Tuning an antibody Fv against FliJ

FliJ is a small helical protein of the bacterial flagellar export machinery, and this version comes from Alphaproteobacteria. The site is a helical surface where alanines, whose small side chains leave room for close packing, lie among charged residues.

Target sequence: MTLIPRKQAAQLQTLVGIKRQKAEQDMLSLQMEVRRIEAEIAAISENLKALDRTGEEYDGASLARRHGAVERMIAEIDRRKAELAARQAELAAAREALKRVMHSEDRISDL

Starting Fv: VH: QITLKESGPTLVKPTQTLTLTCTVSGFSDTSDHVHWIRQPPGKALEWLGVIFALGITAYNAAFMSRLTITKDNSKNQVVLTMNNMDPVDTATYYCARSTADSLTADYWGQGTLVTVSS VL: DIQMTQSPSSLSASVGDRVTITCKASQDVSQLVAWYQQKPGKAPKLLIYDASNRFTGVPDRFSGSGYGTDFTFTISSLQPEDIATYFCQQVGPPQLTFGQGTKLEIK

Folding the sequences together gives this model.
């Protein structure tokens, strides 16, 4: 016989279920953000490779413009990588939160 | 105008639980994160943890067993709870903001000194 | 766990000097390093983010560089108001860690 009345046990199961649904929604939203940022980095990286492959002769003004474009693309990739790291940290925390909610569900089910 | 301000008790006895409140203003509820960082007198800064805009938390492993960060967006408050305080936990406690684009703390509260002593 | 080893722990320099402080990460952190200034009795202020970018309102004499594990913070011409303790921080997951700080004194 459990020490928790059946009504209180049912209320705990409902609350944990709500928390699990929120944790799953947060995790999925963050996964989508990570994939978006990864795609943006990949796209900029491809454009950078295209500039690097050109062997065209440049005058001084044209060479300065190419160097400026490369510098801006590198800076943009770095900015996106910082954003990616922040989203990945949040996603890792969301996964841990989901694991903890699932552990709580198992403990309540054993009551 | 983004502001953060820490409030709570300045003196705590060993074994007691510390509760500090960070009151925030000018924040985005959907994108801004709040960190807690402490600094023992004359020592380095120590990152304690973060509560993300969505309410998800991450903690420094060394404090994880004693530490809880919660928030109430309706009150613009982020709350740090730290159990089983010890004299070595004497420090200035800061809350600080980071944006969705970074985990770098760009705006800081003024800090509050918490002394743990008998 | 990524550790940030900052050196020197203290230094003394004259107004106008070039000052260099270094941080070494125990693992590759890419460009995910920030530098903070903390004046006595005050909260830290962000100076540099992503290893090399000056935060809004930060004077041009402050700069940062590095990628991977070795990071450098430079004050090109030291001013009297630069008396402070300077901290580096790695801001990559899973843990955010600070260097131990460098106390900068004028003279």

Every structure and every change in binding described here is computed rather than measured. Numbering is sequential along each chain. Binder residues are labelled VH or VL, and unlabelled residues belong to FliJ.

In the starting model, CDR-H2 lies across D26, L30 and the stretch from A89 to A94. CDR-H3 meets E83, A86 and R87, while the VL loops cover D78, A82, A85 and A89. Each variant is compared with the reference, the best design so far, which is initially this Fv.

The first substitution is VH I56Y in CDR-H2, and predicted affinity falls. The isoleucine rests against D26, A93 and A94. With tyrosine, the complex cannot be modelled reliably, so there are no new contacts to explain the loss.

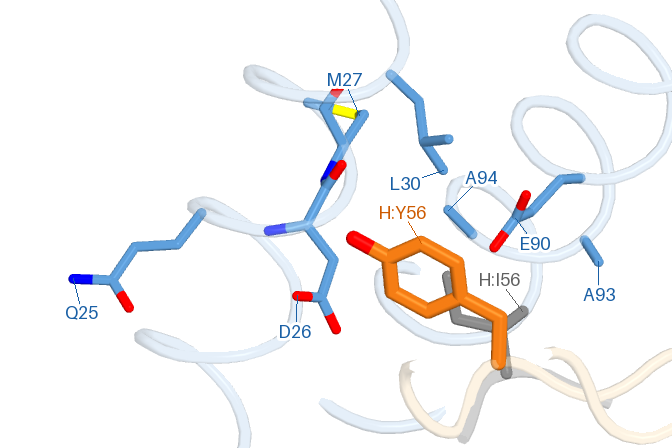
VH I56Y overlaid on the reference pose near D26, L30, A93 and A94, with the old side chain gray, the new one orange and target residues blue. These views use one predicted model apiece and draw its polar contacts as dashes; the text follows the consensus of the predictions, so the two can differ.

VH S102G, in CDR-H3, lowers predicted affinity. The serine only grazes A86, and the glycine variant has no dependable binding pose. Glycine may make the loop more flexible, a possible cost even where little contact is at stake.

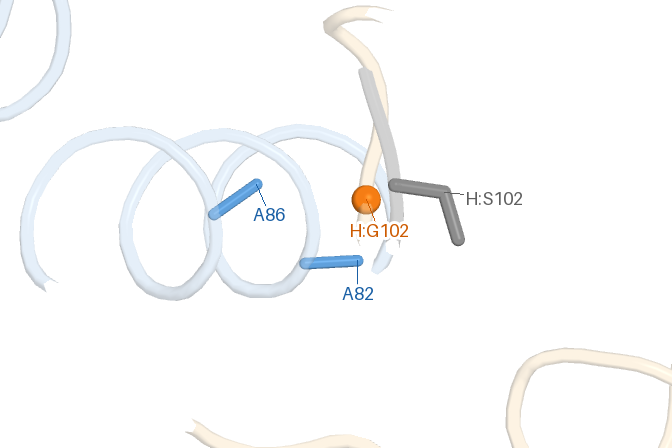
VH S102G overlaid on the reference pose beside A82 and A86.

With VL Q31E in CDR-L1, predicted affinity falls. The glutamine lies against D78 and hydrogen-bonds to its backbone. The variant's placement is uncertain, but glutamate lacks the amide hydrogen-bond donor and would bring negative charge next to an aspartate, both plausible penalties.

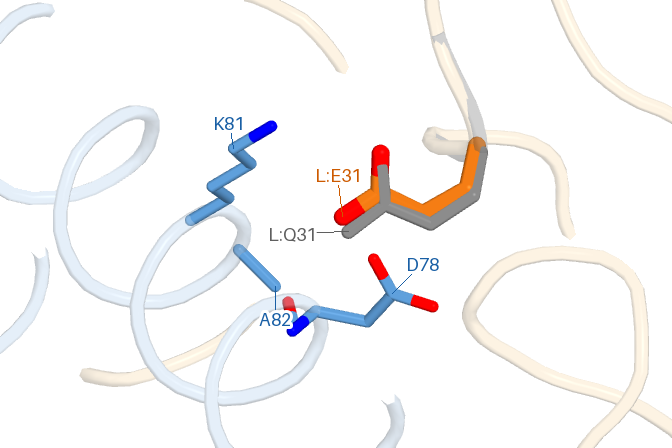
VL Q31E overlaid on the reference pose near D78, K81 and A82.

Back in CDR-H2, VH A53Y brings a fall in predicted affinity. The alanine makes only glancing contact with E90, and the tyrosine variant yields no trustworthy pose. The ring may be hard to accommodate, though the contacts cannot establish that.

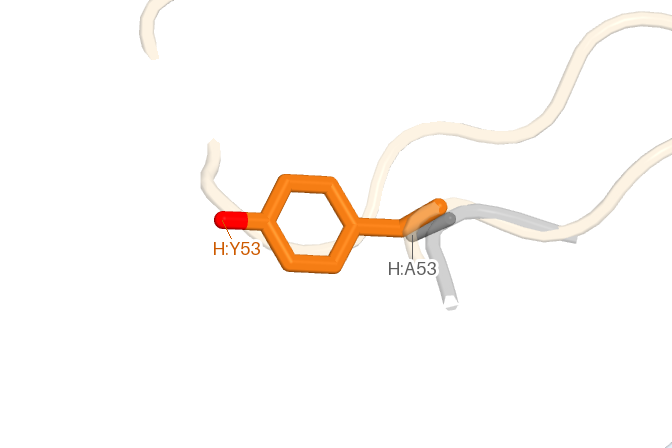
VH A53Y overlaid on the reference pose, with no target residue close enough to draw.

VH D32T changes CDR-H1, and predicted affinity rises sharply. Neither side chain keeps a steady contact with FliJ, although VH D101 gains packing against E83. Removing a negative charge may suit the site's acidic residues, or threonine may settle the neighbouring loops, but direct contacts do not explain a gain this large. This variant becomes the reference.

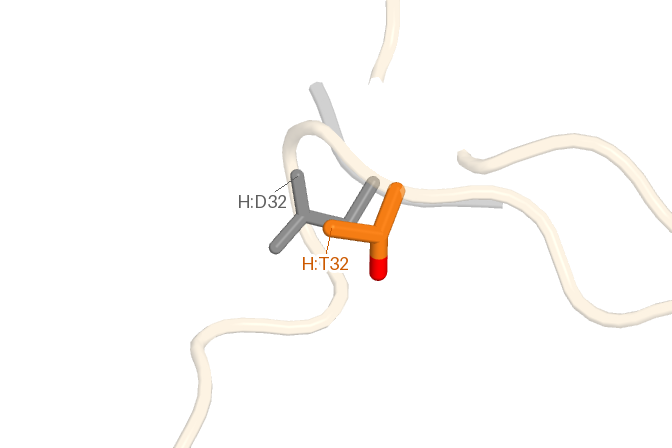
VH D32T, with no target residue near enough to show.

For VH A58L in CDR-H2, predicted affinity falls steeply. Alanine brushes A93, and leucine brushes both A89 and A93 without packing firmly against either. These faint contacts leave the loss unexplained, though the added bulk could disturb nearby binder residues.

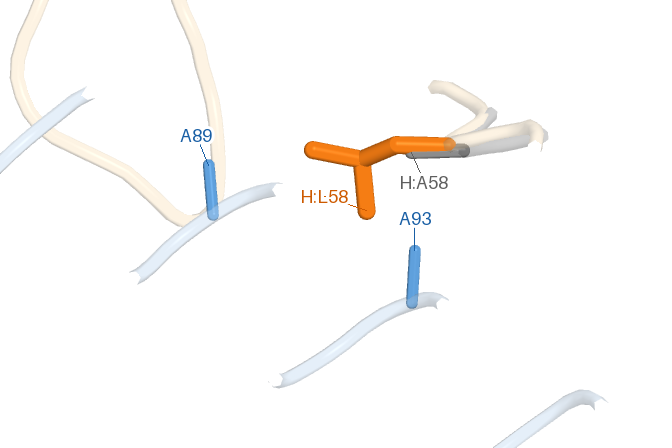
VH A58L beside A89 and A93.

Shortening a CDR-L1 side chain with VL L32V makes predicted affinity fall sharply. Leucine sits against A82, whereas the valine variant cannot be placed with confidence. Because an alanine protrudes so little, its partner must supply the reach, and valine may be too short.

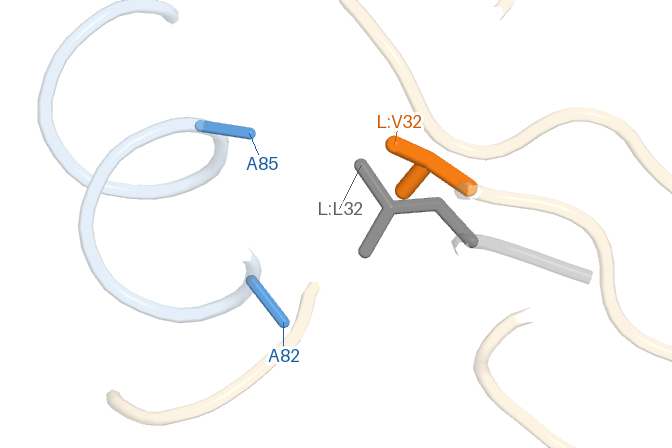
VL L32V near A82 and A85.

Next comes VH A53R, and predicted affinity rises. In the current reference the alanine has no lasting target contact. Arginine forms salt bridges with E33 and E90 and lies along E90, while VH D101 gains a salt bridge to R87. These pairings appear to outweigh the new arginine's proximity to the positive R87. Tyrosine, tried on the starting design, offered size without charge, which suggests that charge matters here. The arginine joins VH T32 in the reference.

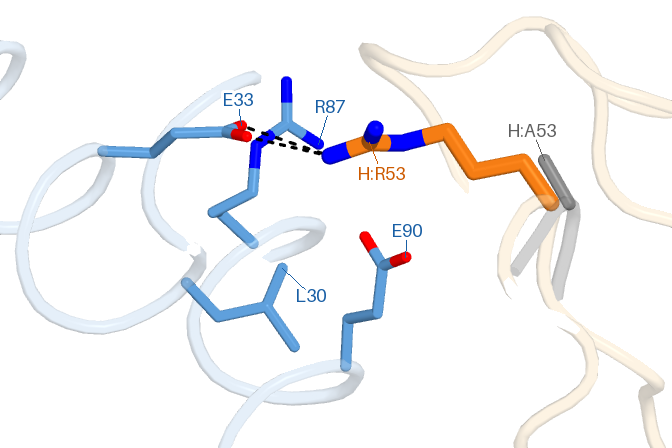
VH A53R among L30, E33, R87 and E90.

With VH S102W in CDR-H3, predicted affinity falls a long way. The tryptophan adds only a light touch on A82 to the one serine made on A86, and VH D101 loses its packing against E83. Since glycine also fares poorly, this position probably needs a small residue that preserves the loop's shape.

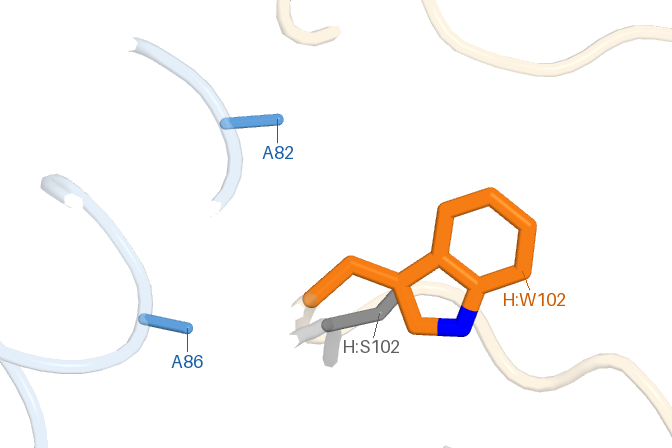
VH S102W beside A82 and A86.

VH I56Y is now made on the reference carrying VH T32 and VH R53, and predicted affinity rises. Tyrosine keeps isoleucine's packing against D26, A93 and A94, extends it to A97 and hydrogen-bonds to D26. A ring with a polar tip suits alanines bordered by an acid.

The same substitution lowers predicted affinity in the starting design, so its value depends on context. Perhaps the two intervening substitutions steady the interface enough for the ring to settle, though their roles cannot be separated. The tyrosine is carried forward.

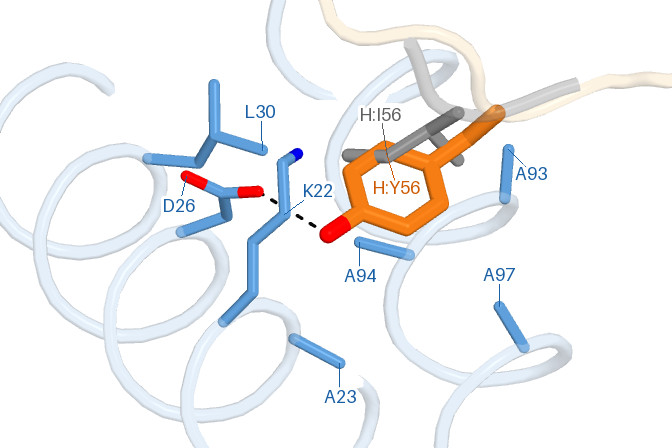
VH I56Y near D26, A93, A94 and A97.

In CDR-L3, VL G92Y leaves predicted affinity about the same. Neither residue engages FliJ consistently, so the ring seems to be tolerated without adding anything. The reference keeps its glycine.

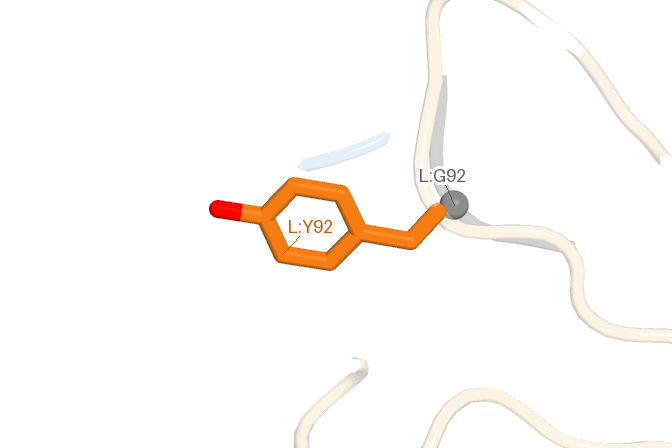
VL G92Y, with no target residue within drawing range.

Further along that loop, VL Q95P barely moves predicted affinity. Neither glutamine nor proline holds a target contact. VL P93 loses its packing against A85 and A89 while VL P94 picks up A89, an apparently even trade. The substitution is not kept.

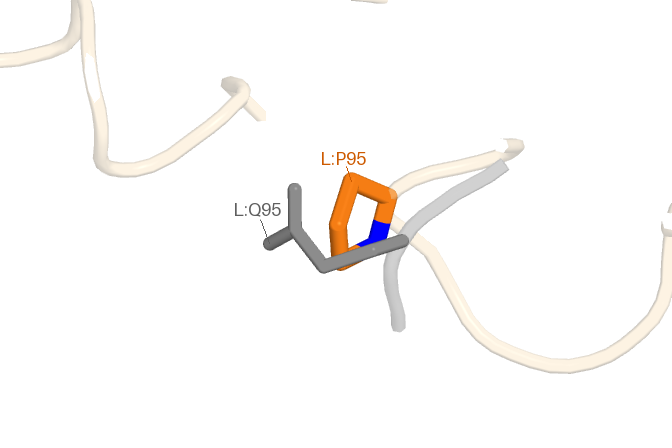
VL Q95P, with no target residue close enough to appear.

After VH D29L in CDR-H1, predicted affinity holds level and the reference stays. Neither side chain has a stable contact with FliJ. This substitution removes a negative charge just as VH D32T does, so that earlier gain probably reflects something local rather than net charge alone.

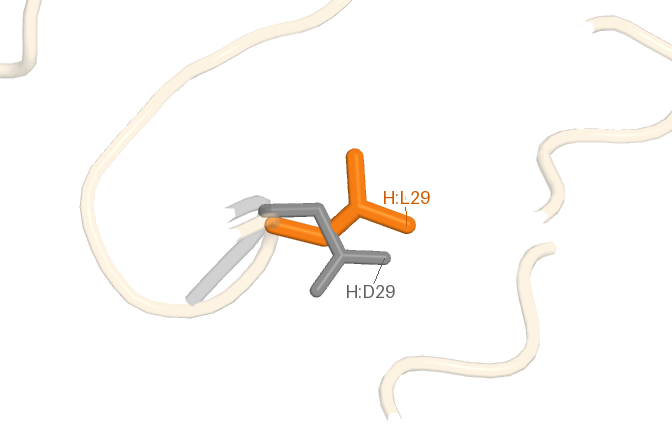
VH D29L, with no target residue near enough to draw.

VL P93L, in CDR-L3, makes little difference to predicted affinity. Proline lies against A85 and A89, and leucine maintains neither contact. However, VH L103 and VL P94 both gain packing against A89, which may compensate. The proline remains in the reference.

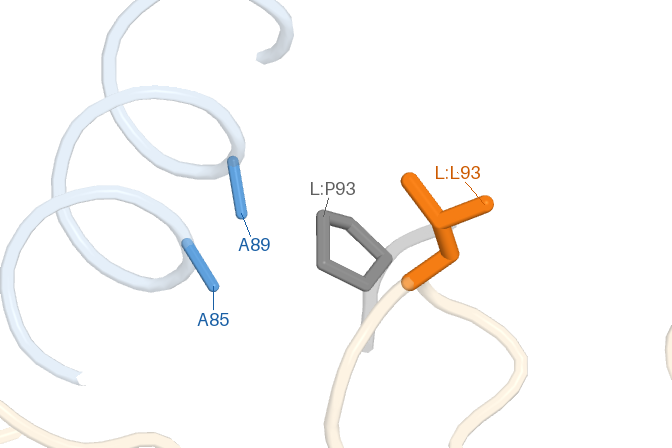
VL P93L near A85 and A89.

With VL Q31W in CDR-L1, predicted affinity falls. Tryptophan spreads over D78, K81 and A82 but gives up glutamine's hydrogen bond to the D78 backbone. The reference's hydrogen bond from framework residue VL Y67 to K81 also disappears, as does VH H33 packing against E90. Together with the glutamate variant, this suggests that a neutral, well-placed donor is worth more here than extra surface.

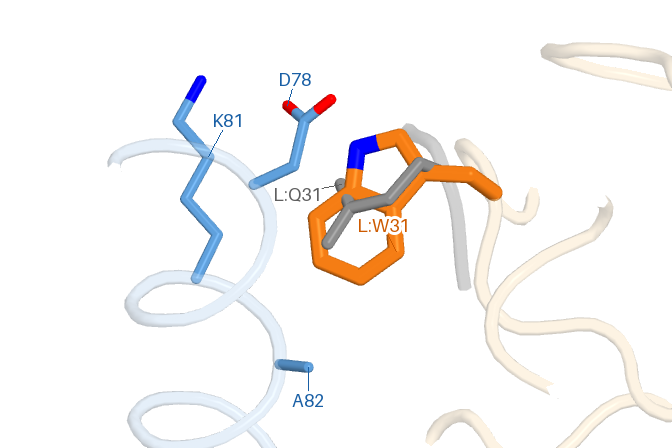
VL Q31W beside D78, K81 and A82.

Removing a CDR-H3 side chain with VH L103G lowers predicted affinity. Leucine nestles against A86, which glycine hardly reaches. Lost hydrophobic packing is the likely cause, perhaps along with a looser loop.

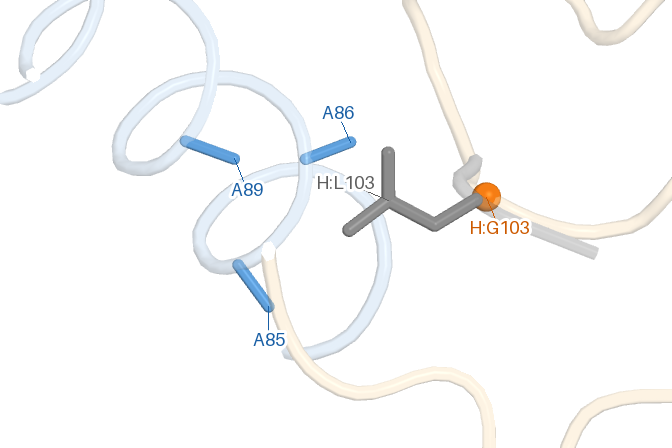
VH L103G near A85, A86 and A89.

The best design overall carries VH D32T, VH A53R and VH I56Y, with VL unchanged. Its predicted affinity is far above that of the starting Fv, and its interface is modelled with confidence.

Final Fv: VH: QITLKESGPTLVKPTQTLTLTCTVSGFSDTSTHVHWIRQPPGKALEWLGVIFRLGYTAYNAAFMSRLTITKDNSKNQVVLTMNNMDPVDTATYYCARSTADSLTADYWGQGTLVTVSS VL: DIQMTQSPSSLSASVGDRVTITCKASQDVSQLVAWYQQKPGKAPKLLIYDASNRFTGVPDRFSGSGYGTDFTFTISSLQPEDIATYFCQQVGPPQLTFGQGTKLEIK

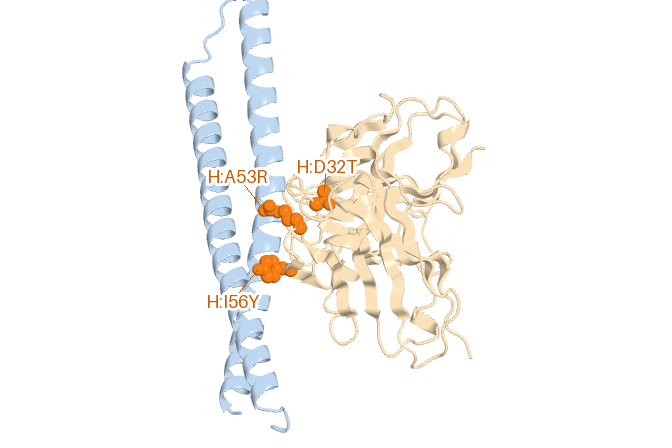
The whole final complex, with FliJ pale blue, the Fv pale orange and side chains that differ from the start shown as orange spheres.

The predictions favor a binder that covers FliJ's alanines closely and pairs with the charged residues around them. In CDR-H2, that means a long, positive side chain at VH 53 to reach E33 and E90. With that arginine and threonine at VH 32 in place, tyrosine is preferred at VH 56, spanning D26 and the alanines out to A97. VH F52, VH L54, VH A100 and VH D101 also support the modelled interface, although no variant tests them.

Elsewhere, the models prefer leucines at VL 32 and VH 103 to reach A82 and A86, a neutral hydrogen-bonding glutamine at VL 31, and a small alanine and serine at VH 58 and VH 102. The tested CDR-L3 positions and VH 29 appear more forgiving. The predictions argue against shortening those leucines, placing an acid or a large ring at VL 31, adding bulk at VH 58 or VH 102, and reducing VH 102 to glycine.